# Mutating a helical minibinder against a LuxR family regulator

The starting design is a 64-residue minibinder with three helices. Its target is a LuxR family transcriptional regulator from Kutzneria sp., possibly a single domain of that protein. All structures and binding outcomes here come from computation, and none has been measured.

Target sequence: MLAAQARLEHAERHGAPAADMIADCLATFERAGAKPWLDRARRLARARGLGALTRREAEIVVLVGEGLSNAEIAARLFLSERTVETHLRNGYRRLGIASRAALVKWVRQHPD

Starting binder: NRIMKIKIKQIKKLINYIKNHKPSPDFVEQVEILVSLLAQQYPDSKEAKELAKEYEEAYFKYLQ

Backbone model:
């Protein structure tokens, strides 16, 4: 009882309950036989962004450079268009780019 | 589908945590990945679509 309470107080200061929740969720998926699906989720969660971008921002920026509309990106990633727009806005800010047209130009000029 | 319902139940706990706390942006992004992959695996599931809407509501409240 007292040891568990101390663990909770430490976790609240350092975010450990949130990390434990993700770990518990993943363990439940593994017990349920979702290993291939879980392995893909783990890979995406560990993927690093592109330069200053988050991994979601990088995924969306690449698709913008391929010519996909926000609606097409949303359908492909199973997100709402509103969520895609938010990720793009954050990506614009991180890259210092003012518009979608400038972003498309930027992506096509960085082939590597 | 029993496996799908297990995934939905667990992801709902994570979404509720977003609603009731202000976790790190990394936690929120991990939950979004799980929601997206669930919807991709079960594209015809109303429960998966409803979970995605629940996540979106939590996400935009989190951004406030």
């Amino acid at each position: 009882m007292l040891a568990a309470q101390a663990r909770l107080e430490h976790a609240e200061r350092h975010g450990a309950p949130a990390a434990d929740m993700i770990a518990d969720c993943l363990a439940t998926f593994e017990r349920a036989g979702a290993k291939p699906w879980l392995d893909r989720a783990r890979r995406l969660a560990r993927a690093r962004g592109l330069g200053a971008l988050t991994r979601r921002e990088a995924e969306i920026v690449v698709l913008v450079g391929e010519g996909l509309s926000n609606a097409e990106i949303a359908a492909r990633l199973f997100l709402s268009e509103r969520t895609v727009e938010t990720h793009l806005r954050n990506g614009y800010r991180r890259l210092g780019i003012a518009s979608r047209a400038a972003l498309v130009k930027w992506v096509r000029q960085h082939p590597d | 589908n029993r496996i799908m319902k297990i995934k939905i139940k667990q992801i709902k706990k994570l979404i509720n945590y977003i609603k009731n706390h202000k976790p790190s942006p990394d936690f929120v992004e991990q939950v979004e990945i799980l929601v997206s992959l669930l919807a991709q695996q079960y594209p015809d599931s109303k429960e998966a679509k409803e979970l995605a809407k629940e996540y979106e509501e939590a996400y935009f409240k989190y951004l406030q």

Binder helix 1 lies along a largely nonpolar stretch of target helix, from Ala18 to Phe29. Helix 2 touches that stretch too, and reaches the target's Arg56, His87 and the loop around Phe78. Helix 3 meets the target from Ser80 to Thr86. Each trial mutates the current lead, the best design so far.

## Trial 1: Lys7 to Leu

Binder Lys7, in helix 1, rests against target Phe29. In the Leu7 variant, predicted recognition of the target is poorer. No reliable pose emerges, and the starting contacts do not explain why leucine fares worse beside an aromatic ring.

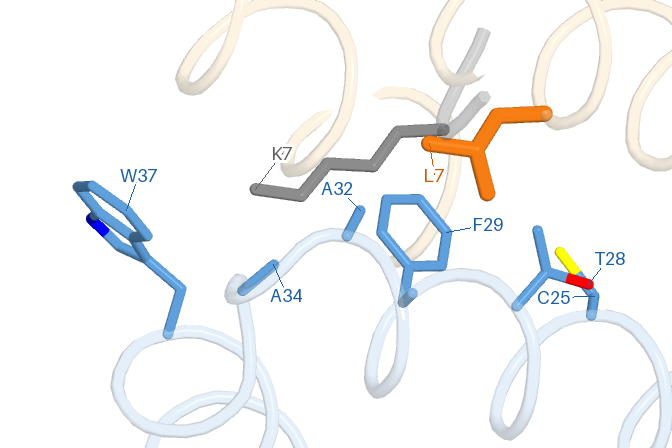
Lys7 to Leu near target Cys25, Thr28 and Phe29, with the old side chain gray, the new one orange and target residues blue. Here and below, any dashes link polar atoms that lie close in one sampled model; the description keeps to bonds found in a majority of the models.

## Trial 2: Leu34 to Tyr and Phe60 to Val

Binder Leu34, in helix 2, contacts target Cys25 and Phe29, while Phe60, in helix 3, lies against target Arg82 and Thr83. This variant loses much of its predicted affinity, and its placement is uncertain. Tyrosine may crowd the first site, or valine may underfill the second.

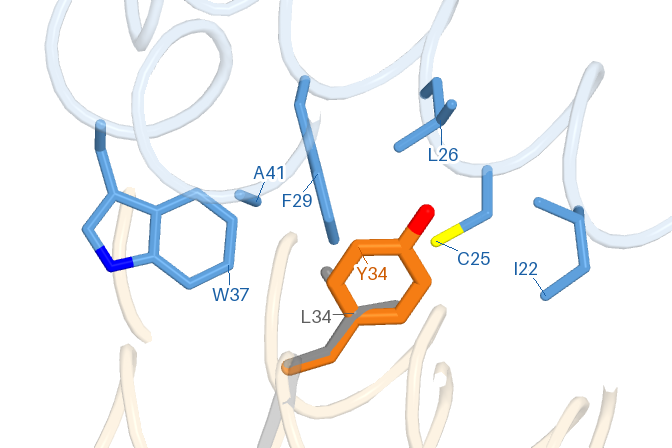
Leu34 to Tyr, overlaid on the earlier pose, near target Cys25, Leu26 and Phe29.

## Trial 3: Glu32 to Leu

Binder Glu32, in helix 2, forms a salt bridge with target Arg56, hydrogen-bonds to His87 and touches Leu79. The mutation seems to diminish modelled affinity sharply, leaving no dependable pose. Leucine offers neither charge nor a hydrogen-bonding group, so it probably leaves both polar partners unsatisfied.

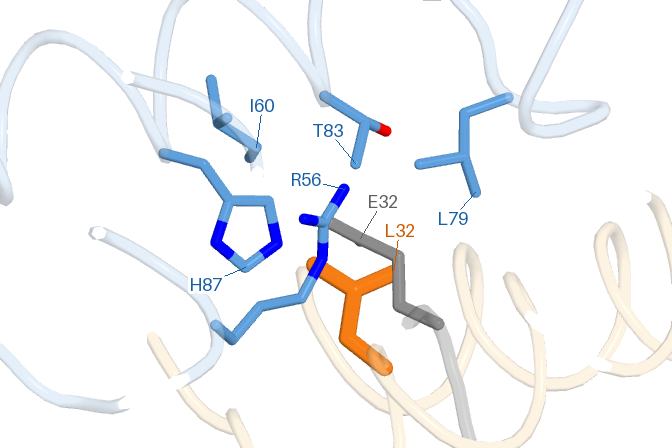
Glu32 to Leu near target Arg56, Leu79 and His87.

## Trial 4: Gln40 to Ser and Tyr59 to Arg

Binder Gln40, in helix 2, leans on target Phe78, and Tyr59, in helix 3, covers target Thr83 and Thr86. Relative to the current lead, the pair weakens the predicted association. The pose is unresolved. Serine's shorter reach or the loss of tyrosine's flat ring could be responsible.

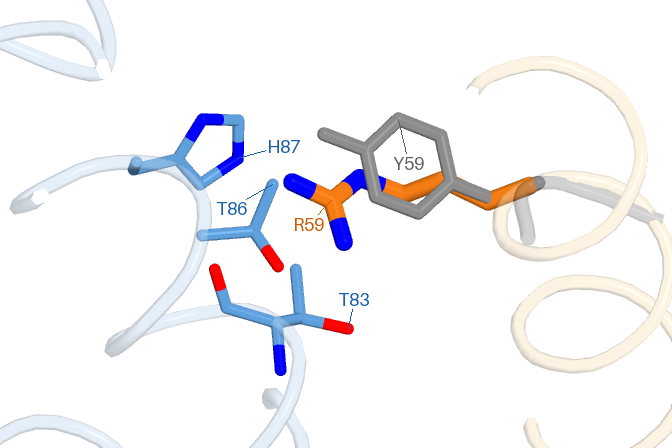
Tyr59 to Arg, overlaid on the earlier pose, near target Thr83, Thr86 and His87.

## Trial 5: Lys7 to Arg and Leu14 to Glu

Binder Lys7 touches target Phe29, and Leu14, further along helix 1, sits against target Met21, Ile22 and Cys25. With both altered, the binder's computed grip loosens and no trustworthy pose remains. Burying a carboxylate among nonpolar groups is usually costly, though Arg7 may also contribute.

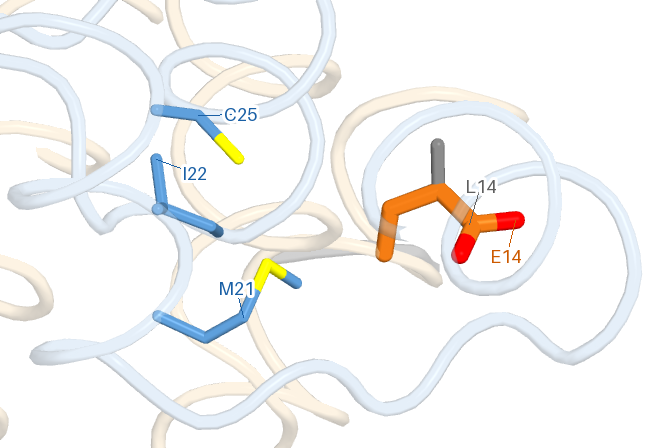
Leu14 to Glu near target Met21, Ile22 and Cys25.

## Trial 6: Ile3 to Met and Tyr17 to Leu

In binder helix 1, Ile3 has no lasting target contact, whereas Tyr17 lies over target Ala18 and Met21. Recognition is predicted to be poorer in this variant, which has no clear pose. Losing the ring's broad surface is a plausible cause, but Met3 cannot be excluded.

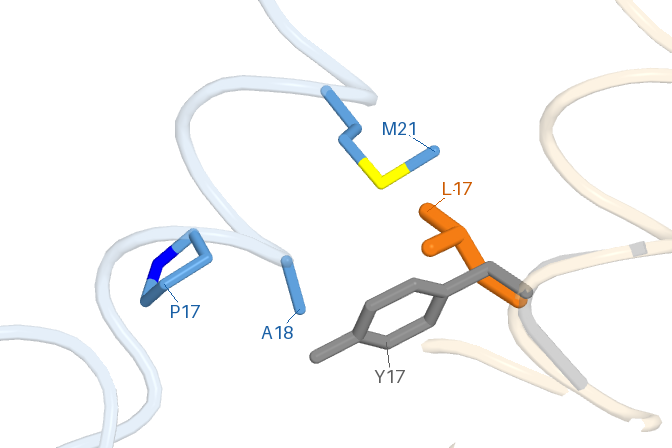
Tyr17 to Leu, overlaid on the earlier pose, near target Pro17, Ala18 and Met21.

## Trial 7: Ser36 to Asp

Binder Ser36, in helix 2, hydrogen-bonds to target Arg56 and the backbone of Leu77. The Asp36 variant loses a great deal of predicted affinity and cannot be placed confidently. Although aspartate can pair with arginine, this site probably prefers a neutral hydroxyl, which can donate a hydrogen bond as well as accept one.

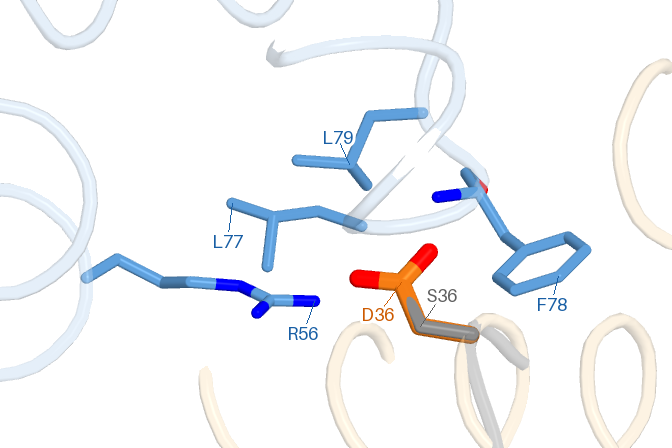
Ser36 to Asp, overlaid on the earlier pose, near target Arg56 and Leu77.

## Trial 8: Lys13 to Phe and Ser36 to Thr

Binder Lys13, in helix 1, only grazes target Met21, while Ser36 bonds to target Arg56 and the Leu77 backbone. Together the mutations seem to enhance predicted affinity, and this variant becomes the current lead.

Phe13 spreads over target Leu8, Ala11, Glu12 and Met21. Thr36 keeps the Arg56 bond and trades the backbone bond for packing against target Leu77, Phe78 and Leu79. Elsewhere, binder Ile6 reaches target Met1, and binder Glu56 gains a hydrogen bond to target Thr83. Both new side chains add nonpolar contact, so either or both may help.

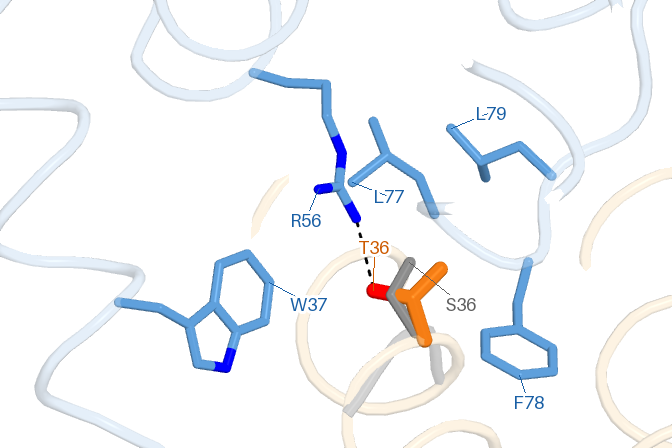
Ser36 to Thr, with the old binder overlaid on the new pose, near target Arg56, Leu77, Phe78 and Leu79.

## Trial 9: Lys7 to Arg and Gln40 to Lys

Binder Lys7 now touches target Thr28 and Phe29, and Gln40 rests on target Phe78. Compared with the current lead, these mutations weaken the modelled association.

Arg7 contacts target Cys25 and hydrogen-bonds to Thr28 but leaves Phe29, while Lys40 stays on Phe78. Binder Glu29 stops packing against target Arg56. These losses may outweigh the small packing gains elsewhere.

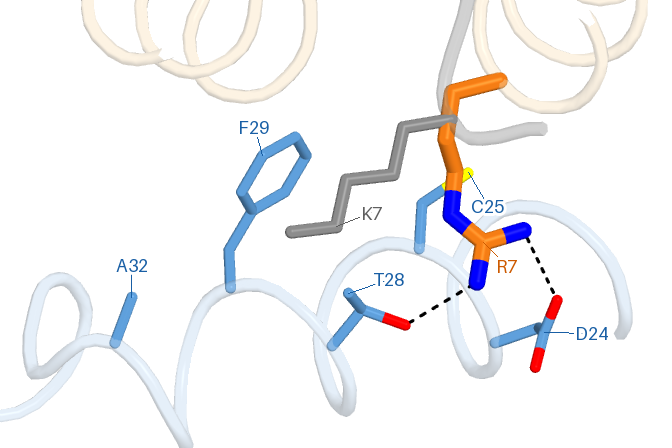
Lys7 to Arg near target Cys25, Thr28 and Phe29.

## Trial 10: Glu29 to Leu and Glu32 to Leu

Binder Glu29, in helix 2, hydrogen-bonds to target Thr54 and the backbone of Arg55 and Arg56. Glu32 engages target Arg56 and His87. With both replaced, the predicted grip is far looser and the pose uncertain. A polar network is presumably lost, but Leu32 was very damaging alone, so the cost of Leu29 is unknown.

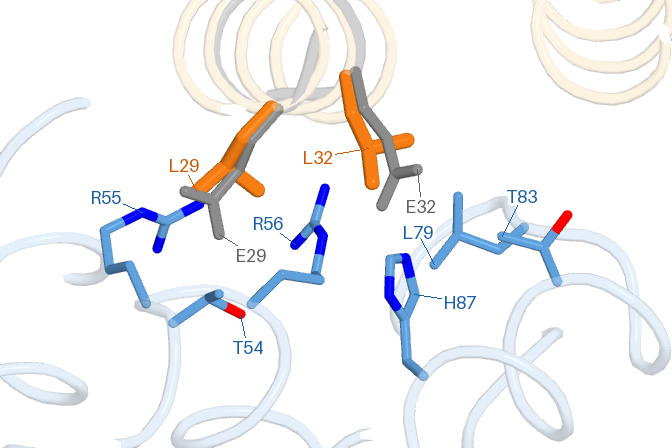
Glu29 to Leu and Glu32 to Leu, overlaid on the earlier pose, near target Thr54, Arg55, Arg56 and His87.

## Trial 11: Gln10 to Ile and Glu32 to Ser

Binder Gln10, in helix 1, touches target Leu8 and Cys25, while Glu32 links target Arg56 and His87. Computed recognition is much poorer in this variant, with no settled pose. Serine is polar but uncharged, and likely too short to replace glutamate. The effect of Ile10 is not separable.

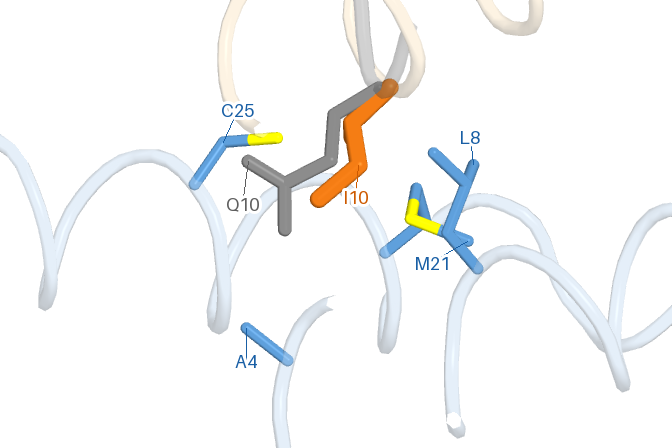
Gln10 to Ile, overlaid on the earlier pose, near target Leu8, Met21 and Cys25.

## Trial 12: Thr36 to Val and Tyr59 to Ser

Binder Thr36 bonds to target Arg56 and nestles against the Phe78 loop, and Tyr59 covers target Thr83 and Thr86. The variant suffers a large loss of predicted affinity and lacks a credible pose. Valine has threonine's shape without its hydroxyl, and serine removes a whole ring. Either could account for the drop.

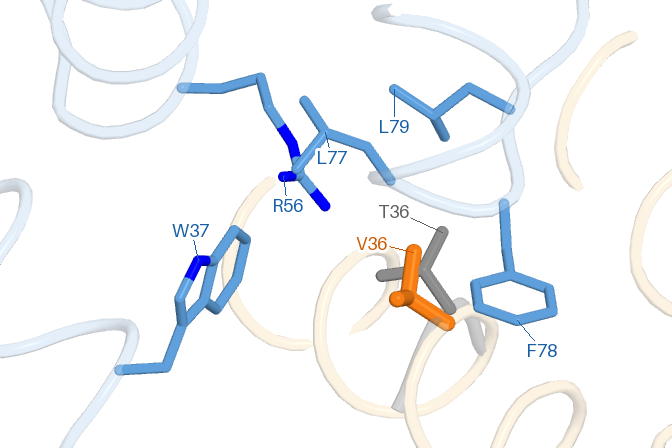
Thr36 to Val near target Arg56, Leu77, Phe78 and Leu79.

## Trial 13: Thr36 to Ser and Tyr59 to Phe

Here binder Thr36, beside target Arg56 and the Phe78 loop, gives up its methyl group. Tyr59, over target Thr83 and Thr86, gives up its hydroxyl. The pair seems to diminish predicted affinity.

Ser36 bonds to target Arg56 and the Leu77 backbone but loses the loop packing. Phe59 keeps both threonine contacts, while binder Glu56 loses its bond to target Thr83. The missing methyl may matter, though the trial does not isolate it.

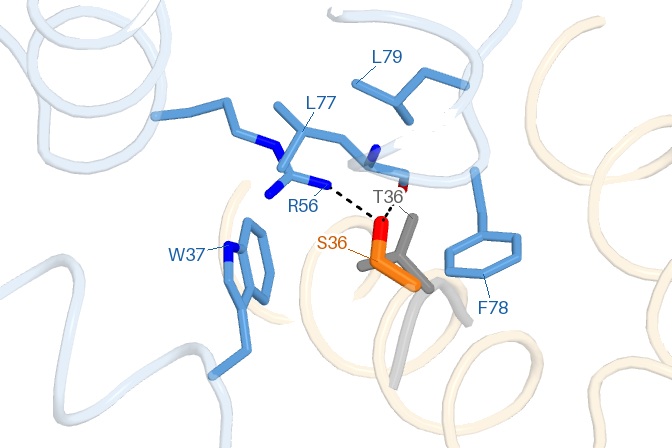
Thr36 to Ser near target Arg56, Leu77, Phe78 and Leu79.

## Trial 14: Ala39 to Gly

Binder Ala39, in helix 2, presses on target Phe78. Relative to the current lead, glycine strengthens the predicted association, and the mutation is carried forward.

Gly39 hardly meets Phe78, and the packing of binder Thr36 on target Leu79 and of Gln40 on Phe78 disappears. However, hydrogen bonds appear from binder Thr36 and Gln40 to the backbone of target Leu77 and Arg76, respectively, as does a backbone hydrogen bond between binder Glu32 and target Arg56. Glycine usually destabilizes helices, but removing the methyl may let this one settle closer to the target.

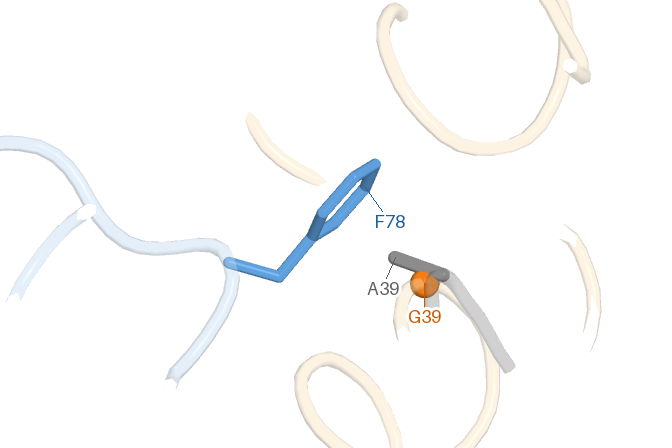
Ala39 to Gly beside target Phe78.

## Trial 15: Gln10 to Met and Glu56 to Leu

Binder Gln10 now touches target Leu8, Met21 and Cys25 and hydrogen-bonds to Asp24. Binder Glu56, in helix 3, hydrogen-bonds to target Ser80. Altering both greatly loosens the modelled grip, and no firm pose results. Neither replacement can keep those side-chain bonds, which may explain the loss.

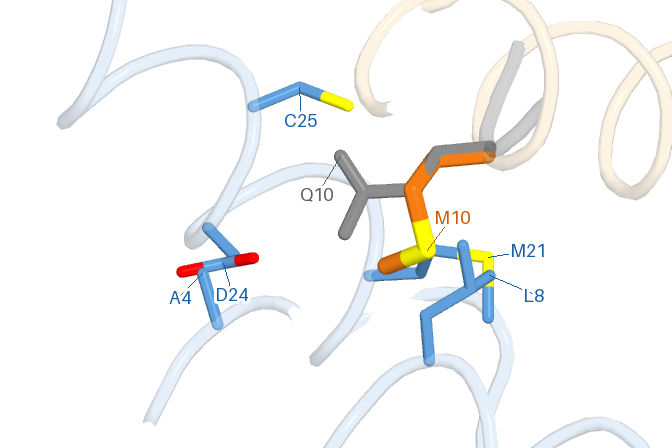
Gln10 to Met, overlaid on the earlier pose, near target Leu8, Met21, Asp24 and Cys25.

## Trial 16: Glu32 to Asp and Leu38 to Val

Binder Glu32 holds target Arg56 and His87, while Leu38, also in helix 2, touches target Phe29. Predicted recognition is far poorer in this variant, and its pose is doubtful. Aspartate keeps the charge but is one carbon shorter, suggesting that reach matters too. The smaller Val38 may share responsibility.

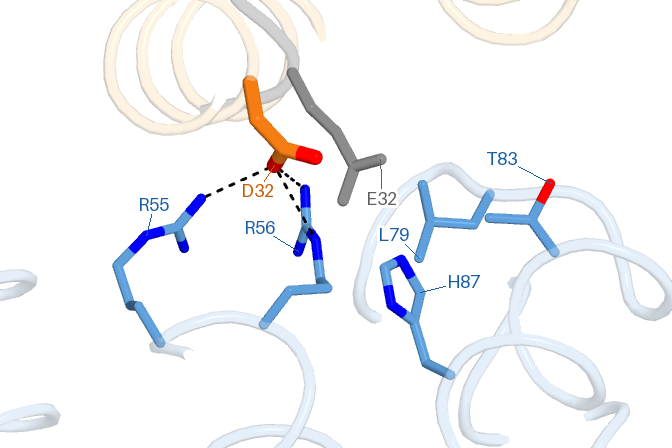
Glu32 to Asp near target Arg56, Leu79 and His87.

## Trial 17: Arg2 to Pro and Leu14 to Ala

Binder Arg2, early in helix 1, touches target Met1, and Leu14 contacts target Ala18, Met21 and Ile22. The variant roughly keeps its predicted affinity, but the current lead stays.

Pro2 makes no persistent contact, Ala14 retains only Ile22, and binder Glu32 loses its backbone bond to target Arg56. New packing may compensate: binder Phe13, Val31 and Tyr55 reach target Ala18, Ile22 and Leu79, respectively.

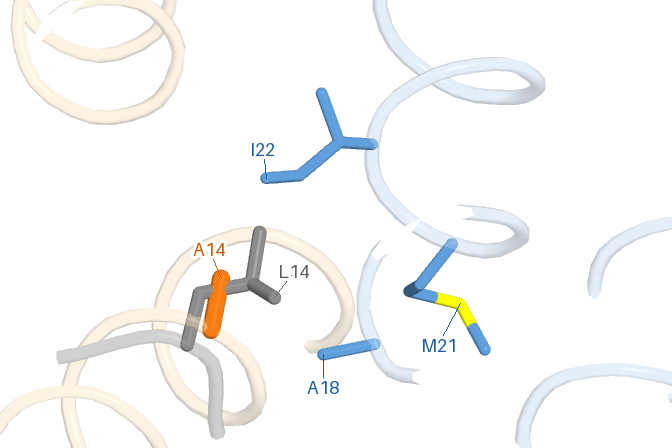
Leu14 to Ala near target Ala18, Met21 and Ile22.

## Trial 18: Ile6 to Lys and Lys7 to Leu

Binder Ile6 brushes target Met1 and Leu8. Lys7 now forms a salt bridge with target Asp24, hydrogen-bonds to Thr28 and lies along Cys25 and Phe29. The two mutations seem to enhance computed affinity, and both are kept.

Lys6 has no stable target contact. Leu7 gives up the polar bonds but still packs against target Cys25, Thr28 and Phe29. Binder Phe13 and Tyr55 gain contacts with target Ala18 and Leu79, while binder Lys9 leaves target Leu8. Since Leu7 alone did worse in the starting design, its value probably depends on Lys6 or on the mutations adopted in between.

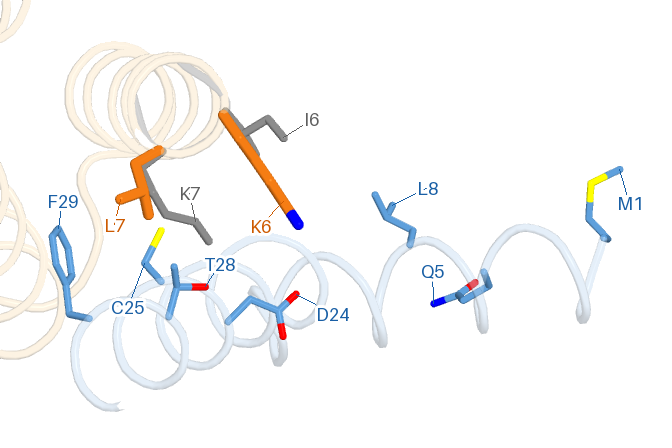
Lys7 to Leu and Ile6 to Lys near target Leu8, Asp24, Cys25, Thr28 and Phe29.

## The final design

The best design overall carries Ile6 to Lys, Lys7 to Leu, Lys13 to Phe, Ser36 to Thr and Ala39 to Gly. Its predicted binding is far better than the starting design's, and its interface is modelled with confidence.

Final binder: NRIMKKLIKQIKFLINYIKNHKPSPDFVEQVEILVTLLGQQYPDSKEAKELAKEYEEAYFKYLQ

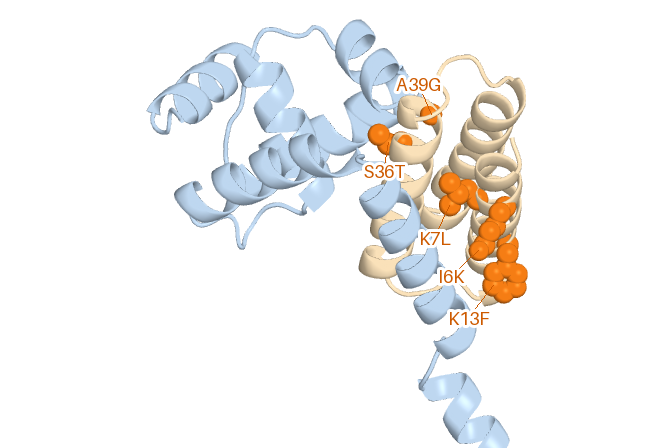
The final complex, with the target pale blue, the binder pale orange and side chains that differ from the start as orange spheres.

## What this target wants from a binder

The predictions favor a polar center. Binder position 32 appears to need glutamate's charge and reach for target Arg56 and His87, since every variant replacing it fares far worse. Position 36 favors a small hydroxyl side chain, with threonine in the best design, and glycine at 39 appears to make room beside target Phe78. Binder Glu29, Gln40 and Glu56 add hydrogen bonds, though none is tested alone.

Around this center, the predictions favor nonpolar cover. Binder Leu7, Ile11, Phe13, Leu14, Tyr17, Phe27, Leu34, Leu37 and Leu38 shield the target's Ala18 to Phe29 face, while binder Tyr59 and Phe60 lie over the helix bearing target Thr83. Position 14 can apparently shrink to alanine, and the benefit of Leu7 depends on context.

The clearest things to avoid are leucine at binder position 32 and aspartate at 36. Paired mutations also argue, less firmly, against a charge at 14, extra bulk at 34, removing the rings at 17, 59 and 60, and making positions 10 and 56 nonpolar.